Designing a minibinder for the kinase RfaP

The target is lipopolysaccharide core heptose(I) kinase RfaP from Pseudomonas.

Target sequence: GAGQEWVAIQRLQALGVPTMTAVAFGEKGSNPADQYSFIITQELTPIISLEDLTLDWVKQPPVPAIKHALTLELARTVGAMHRGGVNHRDCYLCHFLLHTDRPISVDNLKLSVIDLHRAQVRATIPVRWRNKDLAGLYYSALEIGLTQRDKLRFPKAY

Starting binder: DSDAEELKVELLKLLTENGLHINLSSIKLKKKPKDSDEDDEDDDDVEEVEFSAIAILNGKEKRARVIITRNKKTGRIPIHIYLK

Every structure and outcome here is computed, not measured.

1. What does Leu15→Lys do to the starting binder, our first template? Leu15, in the binder's first helix, rests against target Phe38. The candidate is predicted to bind much more weakly. No reliable pose emerges, probably because a charged side chain suits this hydrophobic spot poorly.

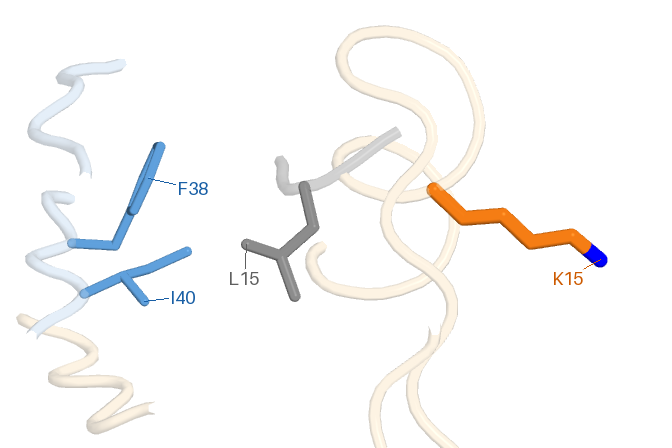
Leu15→Lys is overlaid on the template's pose near target Phe38 and Ile40, with the old side chain gray, the new one orange and target residues blue. Each close-up shows one of several predicted models, with close polar atoms joined by dashes; a bond that most other predictions lack is treated as absent in the text.

2. How do Ile67→Thr and Arg76→Ala fare together? Ile67, in the binder's third strand, has no lasting target contact, while Arg76, in the fourth, grazes target Gln35. The candidate scores about level with the template, which stays. Thr67 remains clear of the target and Ala76 still brushes Gln35, suggesting that neither original side chain contributes much in this pose.

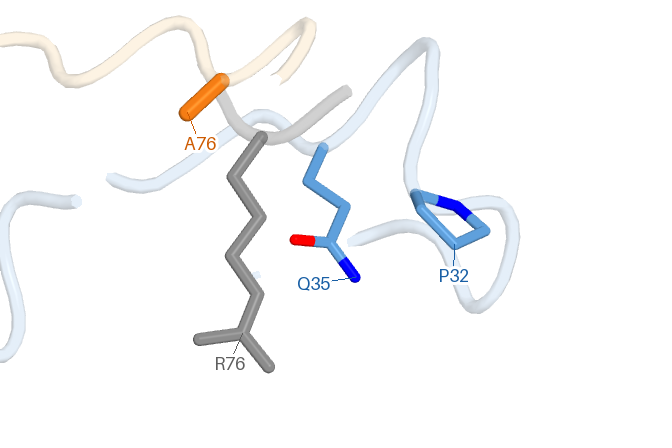
Arg76→Ala is shown with target Pro32 and Gln35.

3. What happens with Asn71→Ser, at a third-strand position with no steady target contact? The mutation is predicted to boost binding and joins the template. Ser71 makes no contact either, so any effect is presumably indirect. In the binder's acidic loop, Asp40 gains a salt bridge to target Arg128 and Asp42 a hydrogen bond to target Trp129.

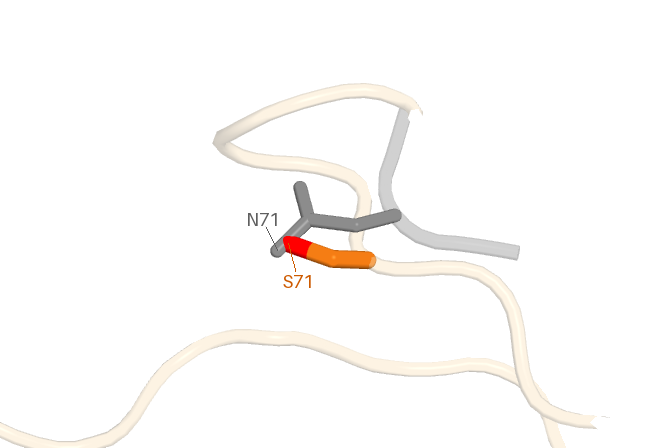
Asn71→Ser is shown with no target residue close enough to draw.

4. What comes of pairing His80→Asn with Tyr82→Arg? Both fourth-strand residues hydrogen-bond to target Glu5. His80 also touches target Ile39 and His117, and Tyr82 target Met20 and Glu43. The candidate scores far below the template. It docks differently, with Asn80 and Arg82 forming backbone hydrogen bonds to target Glu27 and Phe25. Changing both together may unsettle this template's docking, but neither can be blamed alone.

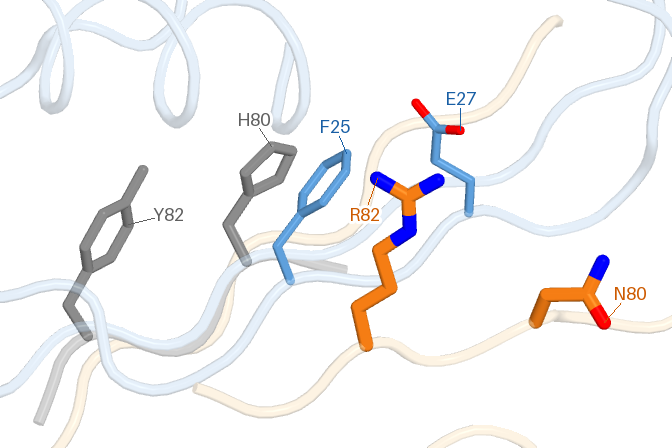
Tyr82→Arg and His80→Asn are shown with target Phe25 and Glu27, the old binder overlaid on the new pose.

5. How about Leu14→Ile, Asp42→Asn and Tyr82→Arg? Helical Leu14 lies against target Lys28 and Tyr36 through Phe38, Asp42 forms salt bridges with target Arg122 and Arg128, and Tyr82 bonds to target Glu5. The set is predicted to diminish binding sharply, leaving no trustworthy pose. Lost loop charge or poorer helix packing could contribute, though the effects cannot be separated.

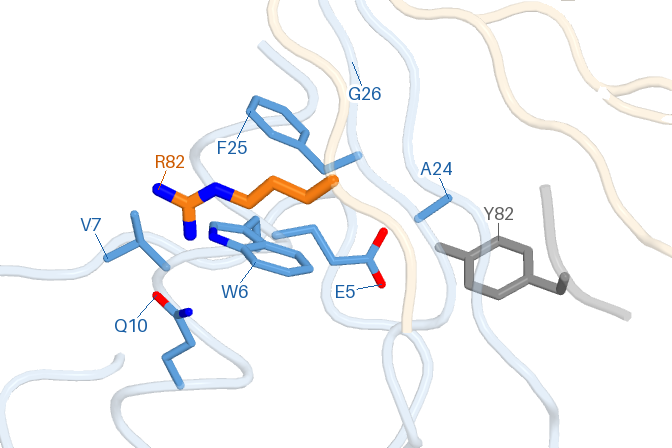
Tyr82→Arg is overlaid on the template's pose near target Glu5, Trp6 and Phe25.

6. Where do Leu57→His, Pro78→Ser and His80→Asn lead? Leu57, in the second strand, has no stable target contact. Pro78 touches target Gly1 and Ala2, and His80 bonds to target Glu5. The candidate is predicted to bind more tightly and becomes the template. Ser78 and Asn80 hydrogen-bond to the backbone at the start of the target chain, Asn80 keeps the Glu5 bond, and His57 grazes target Val23. Small polar side chains seem suited to that exposed backbone, although the credit is shared.

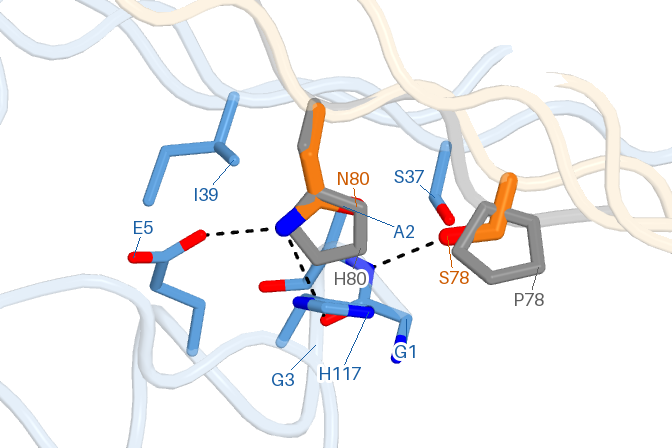
His80→Asn and Pro78→Ser are shown with target Gly1, Ala2, Glu5 and His117.

7. What follows from Leu14→Arg with Tyr82→Arg? Leu14 now touches target Phe38, and Tyr82 hydrogen-bonds to target Glu5 and Asp115. The candidate scores above the template and replaces it. Arg14 keeps the Phe38 contact and hydrogen-bonds to target Tyr36 and the Glu27 backbone. Arg82 forms a salt bridge with target Glu43 and lies along Met20 and Ile114. Arginine's long stem and charged tip plausibly serve both sites, though the earlier Arg82 candidates suggest that context matters.

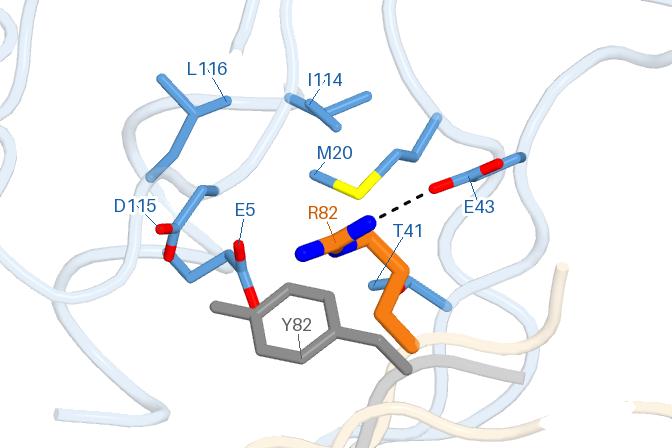
Tyr82→Arg is shown with target Met20, Glu43, Ile114 and Asp115.

8. What is the effect of Leu15→Pro, Arg76→Lys and Ile81→Glu? Leu15 contacts target Phe38 and Ile40, and Arg76 forms a salt bridge with target Glu27. Ile81, in the fourth strand, covers target Ile40 while its backbone pairs with Ile39 and Thr41. The candidate is predicted to bind far more weakly and has no dependable pose. Proline in a helix and a charge against Ile40 are the likeliest causes, though neither is tested alone.

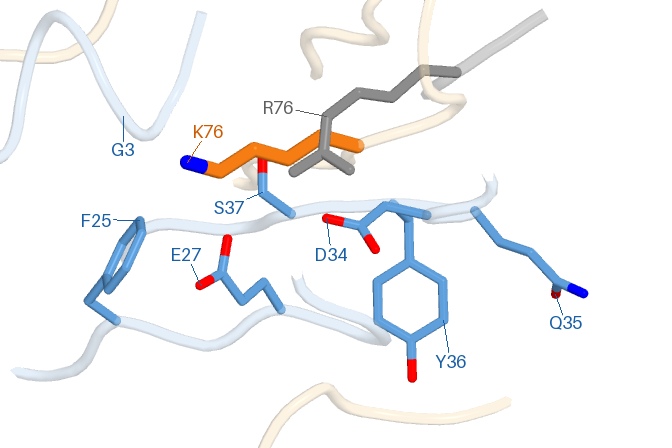
Arg76→Lys is overlaid on the template's pose near target Glu27, Gln35 and Tyr36.

9. What does Arg14→Ile do by itself? Arg14 touches target Tyr36 and Phe38 and bonds to Tyr36 and the Glu27 backbone. The mutation is predicted to diminish binding greatly. Ile14 retains only packing against target Tyr36, and binder Glu10 loses its salt bridge to target Lys28. Isoleucine, short and branched near the backbone, probably fits this helical position less well than long, flexible arginine.

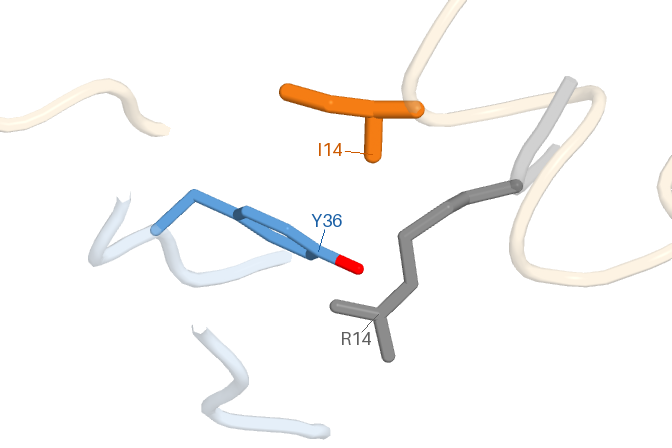
Arg14→Ile is shown with target Tyr36, the old binder overlaid on the new pose.

10. How does the binder respond to Ile77→Val and Leu83→His? These flank the fourth strand's pairing with the target: Ile77 makes backbone bonds to target Gln35 and Ser37, while Leu83 bonds to target Thr41 through Glu43 and contacts Ile40. The candidate scores far below the template, with no credible pose. Less bulk at one end or more polarity at the other may loosen the strand.

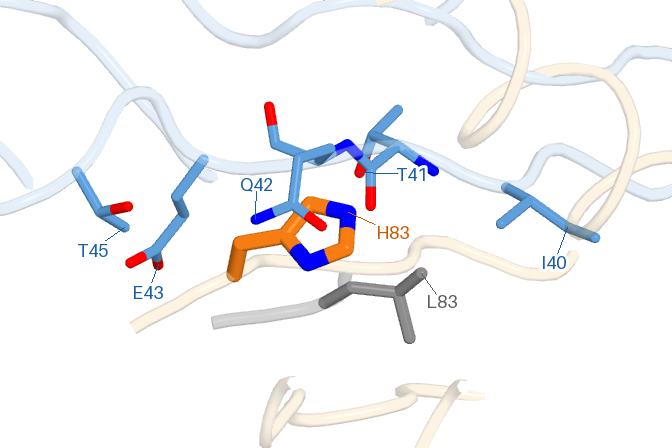
Leu83→His is overlaid on the template's pose near target Ile40, Gln42 and Glu43.

11. What results from Leu11→Phe, Glu38→Leu and Ile81→Val? Helical Leu11 touches target Tyr36, loop residue Glu38 has no steady partner, and Ile81 covers target Ile40. The candidate is predicted to bind more weakly. Val81 preserves the strand contacts and Leu38 stays free, but Phe11 loses touch with the target and binder Arg14 loses its hydrogen bonds. This hints at a disturbed helix, without isolating the cause.

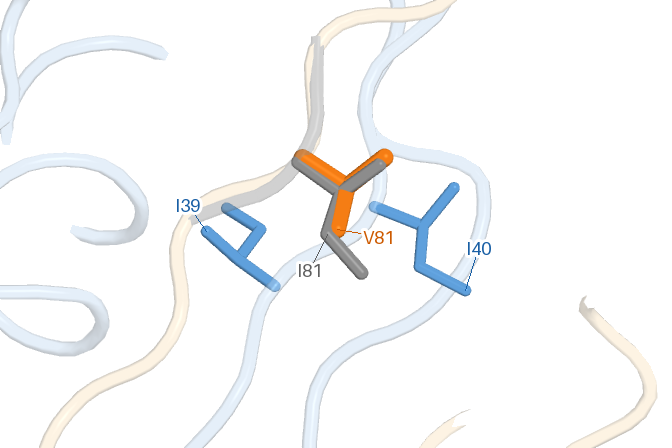
Ile81→Val is shown with target Ile39 and Ile40.

12. What about Ile81→Thr alone, at the residue that sits over target Ile40 and pairs with the target's strand? The candidate scores far below the template. No convincing pose is found. Threonine is shaped much like valine, which kept these contacts, so its polar hydroxyl is the likely problem.

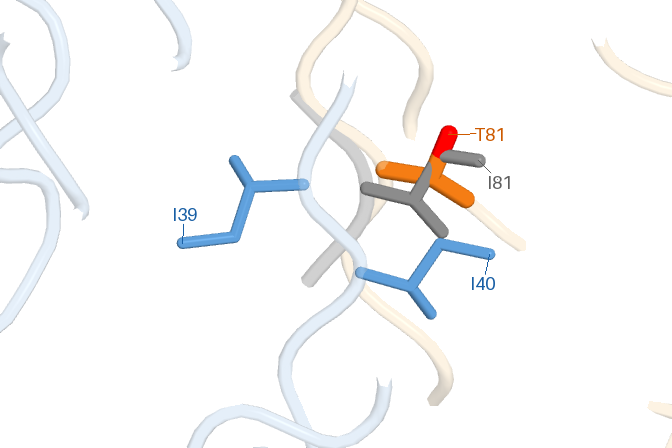
Ile81→Thr is shown with target Ile39 and Ile40.

13. And Ile77→Thr, where the binder's backbone pairs with target Gln35 and Ser37? The mutation is predicted to diminish binding. The pose shifts: Thr77 keeps the Ser37 bond, drops the Gln35 bond and touches target Tyr36, while binder Glu10 leaves target Lys28 and Tyr36. Isoleucine's bulk may help support the binder's own fold, but the contacts give no clear explanation.

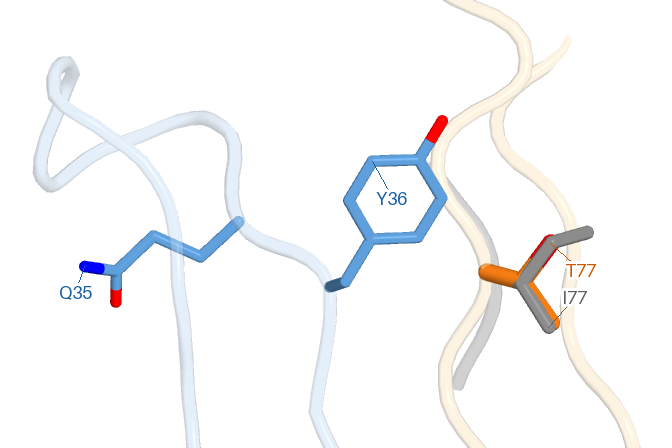
Ile77→Thr is shown with target Gln35 and Tyr36.

14. How do Leu20→Phe and Arg82→Lys compare with the template? Leu20, in the first strand, touches target Ile40, and Arg82 contacts target Met20, Ile114 and Glu43. The candidate is predicted to bind much more weakly. Phe20 adds target Val23, Lys82 turns to target Glu5 and Asp115, and binder Arg14 loses its hydrogen bonds. The larger ring may displace the helix, or lysine may fill arginine's site poorly despite sharing its charge.

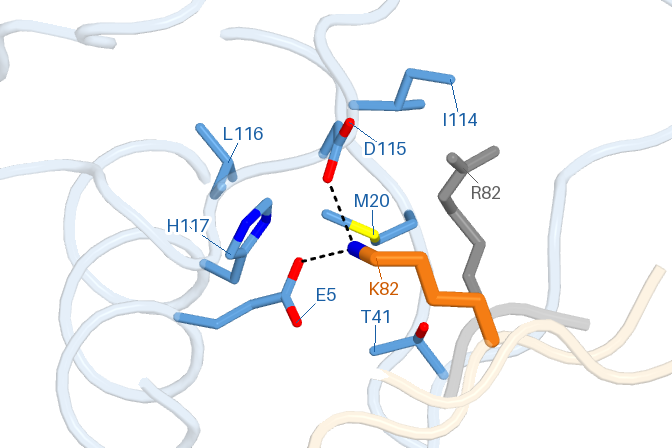
Arg82→Lys is shown with target Glu5, Met20, Ile114 and Asp115.

15. What do Asp42→Arg and Asn80→Leu bring? Asp42 forms a salt bridge with target Arg122, and Asn80 hydrogen-bonds to target Gly1, Ala2 and Glu5. The pair is predicted to diminish binding severely. In a shifted pose, Arg42 sits near the like-charged target Arg89, while Leu80 touches target Ala2 and His117 without hydrogen bonds. Repulsion and lost polar contacts could both contribute.

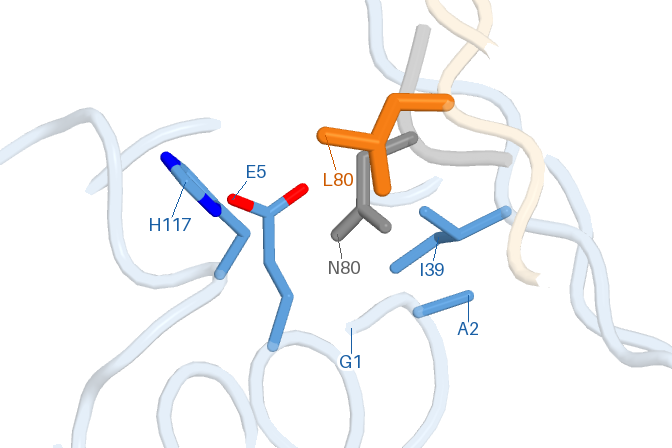
Asn80→Leu is shown with target Gly1, Ala2, Glu5 and His117.

16. What happens when Leu20→Ile accompanies Arg76→Lys? Leu20 rests on target Ile40, while Arg76 pairs with target Glu27 and touches Gln35 and Tyr36. The candidate is predicted to bind more tightly and becomes the template. Ile20 only skims target Ile40, and Lys76 switches to a salt bridge and hydrogen bond with target Asp34. Binder Asp1 and Asp3 take over from Glu10 at target Tyr36. The new charge pairing may help, though neither mutation is isolated.

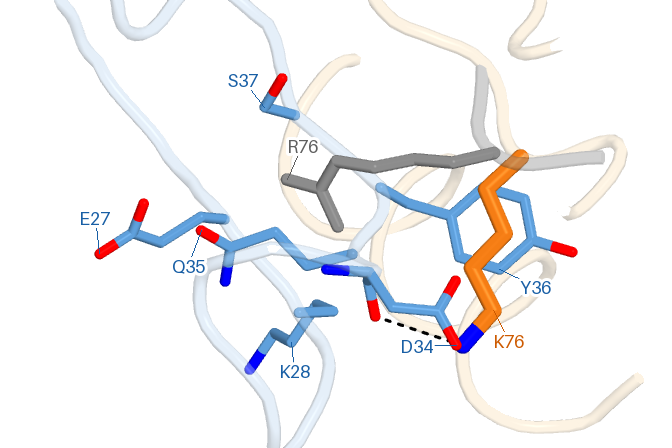
Arg76→Lys is shown with target Glu27, Asp34, Gln35 and Tyr36.

17. How do Ala4→Gly, Arg14→Ile and Arg82→Tyr fare? Helical Ala4 touches target Tyr36, Arg14 lies on target Ala24 and Phe38, and Arg82 forms salt bridges with target Glu43 and Asp115. The candidate scores below the template, which stays. Gly4 loses its contact, Ile14 keeps only target Phe38, and Tyr82 hydrogen-bonds to target Glu5 and Asp115. A floppier helix and missing salt bridges are plausible causes, and Arg14→Ile has already scored poorly alone.

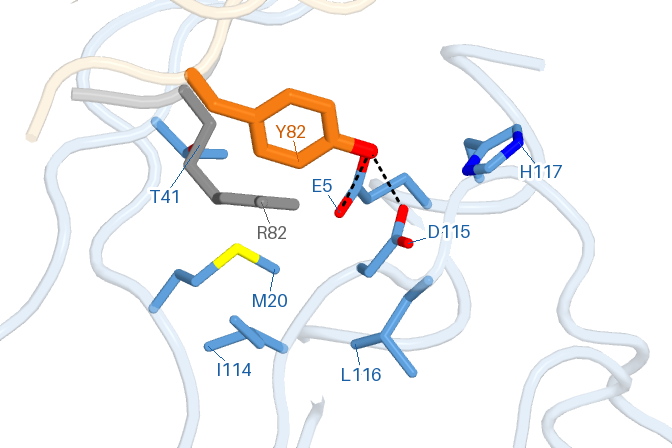
Arg82→Tyr is shown with target Glu5, Met20, Ile114 and Asp115.

The best design is candidate 16, which has a confidently modelled interface and is predicted to bind far more tightly than the starting binder. It carries Leu14→Arg, Leu20→Ile, Leu57→His, Asn71→Ser, Arg76→Lys, Pro78→Ser, His80→Asn and Tyr82→Arg.

Final binder: DSDAEELKVELLKRLTENGIHINLSSIKLKKKPKDSDEDDEDDDDVEEVEFSAIAIHNGKEKRARVIITRSKKTGKISINIRLK

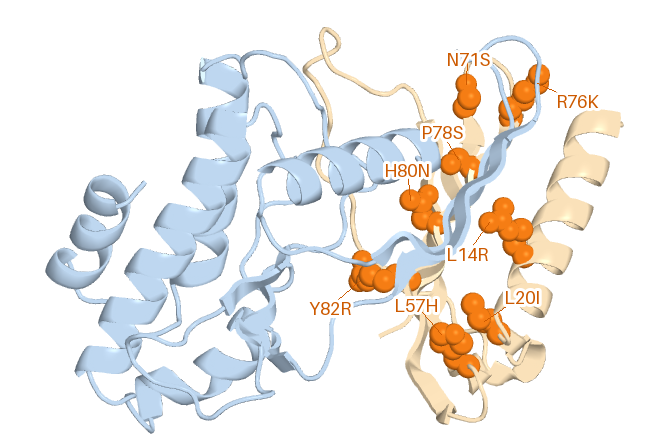
The final complex shows the target in pale blue, the binder in pale orange and side chains that differ from the start as orange spheres.

What does RfaP want from a binder? The predictions favor a strand, binder residues 77 to 83, paired with the target's backbone from Ser37 to Glu43. They favor hydrophobic residues at binder positions 77, 79, 81 and 83, especially Ile81 over target Ile40. Alongside, the binder's helix covers target Phe38 and Ile40 with Leu7, Leu11, Leu15 and the long Arg14.

Around this core, the favored designs match polar groups, with most of the evidence coming from combined mutations. Binder Ser78 and Asn80 bond to the start of the target chain, Lys76 meets target Asp34, and Arg82 meets target Glu43 and Asp115. The acidic loop, including binder Asp42, faces target Arg89, Arg122 and Arg128.

The predictions most clearly disfavor lysine at binder position 15, isoleucine at 14 and threonine at 77 or 81. Less directly, they argue against proline in the helix, removing or reversing the charge at 42, and leucine at 80.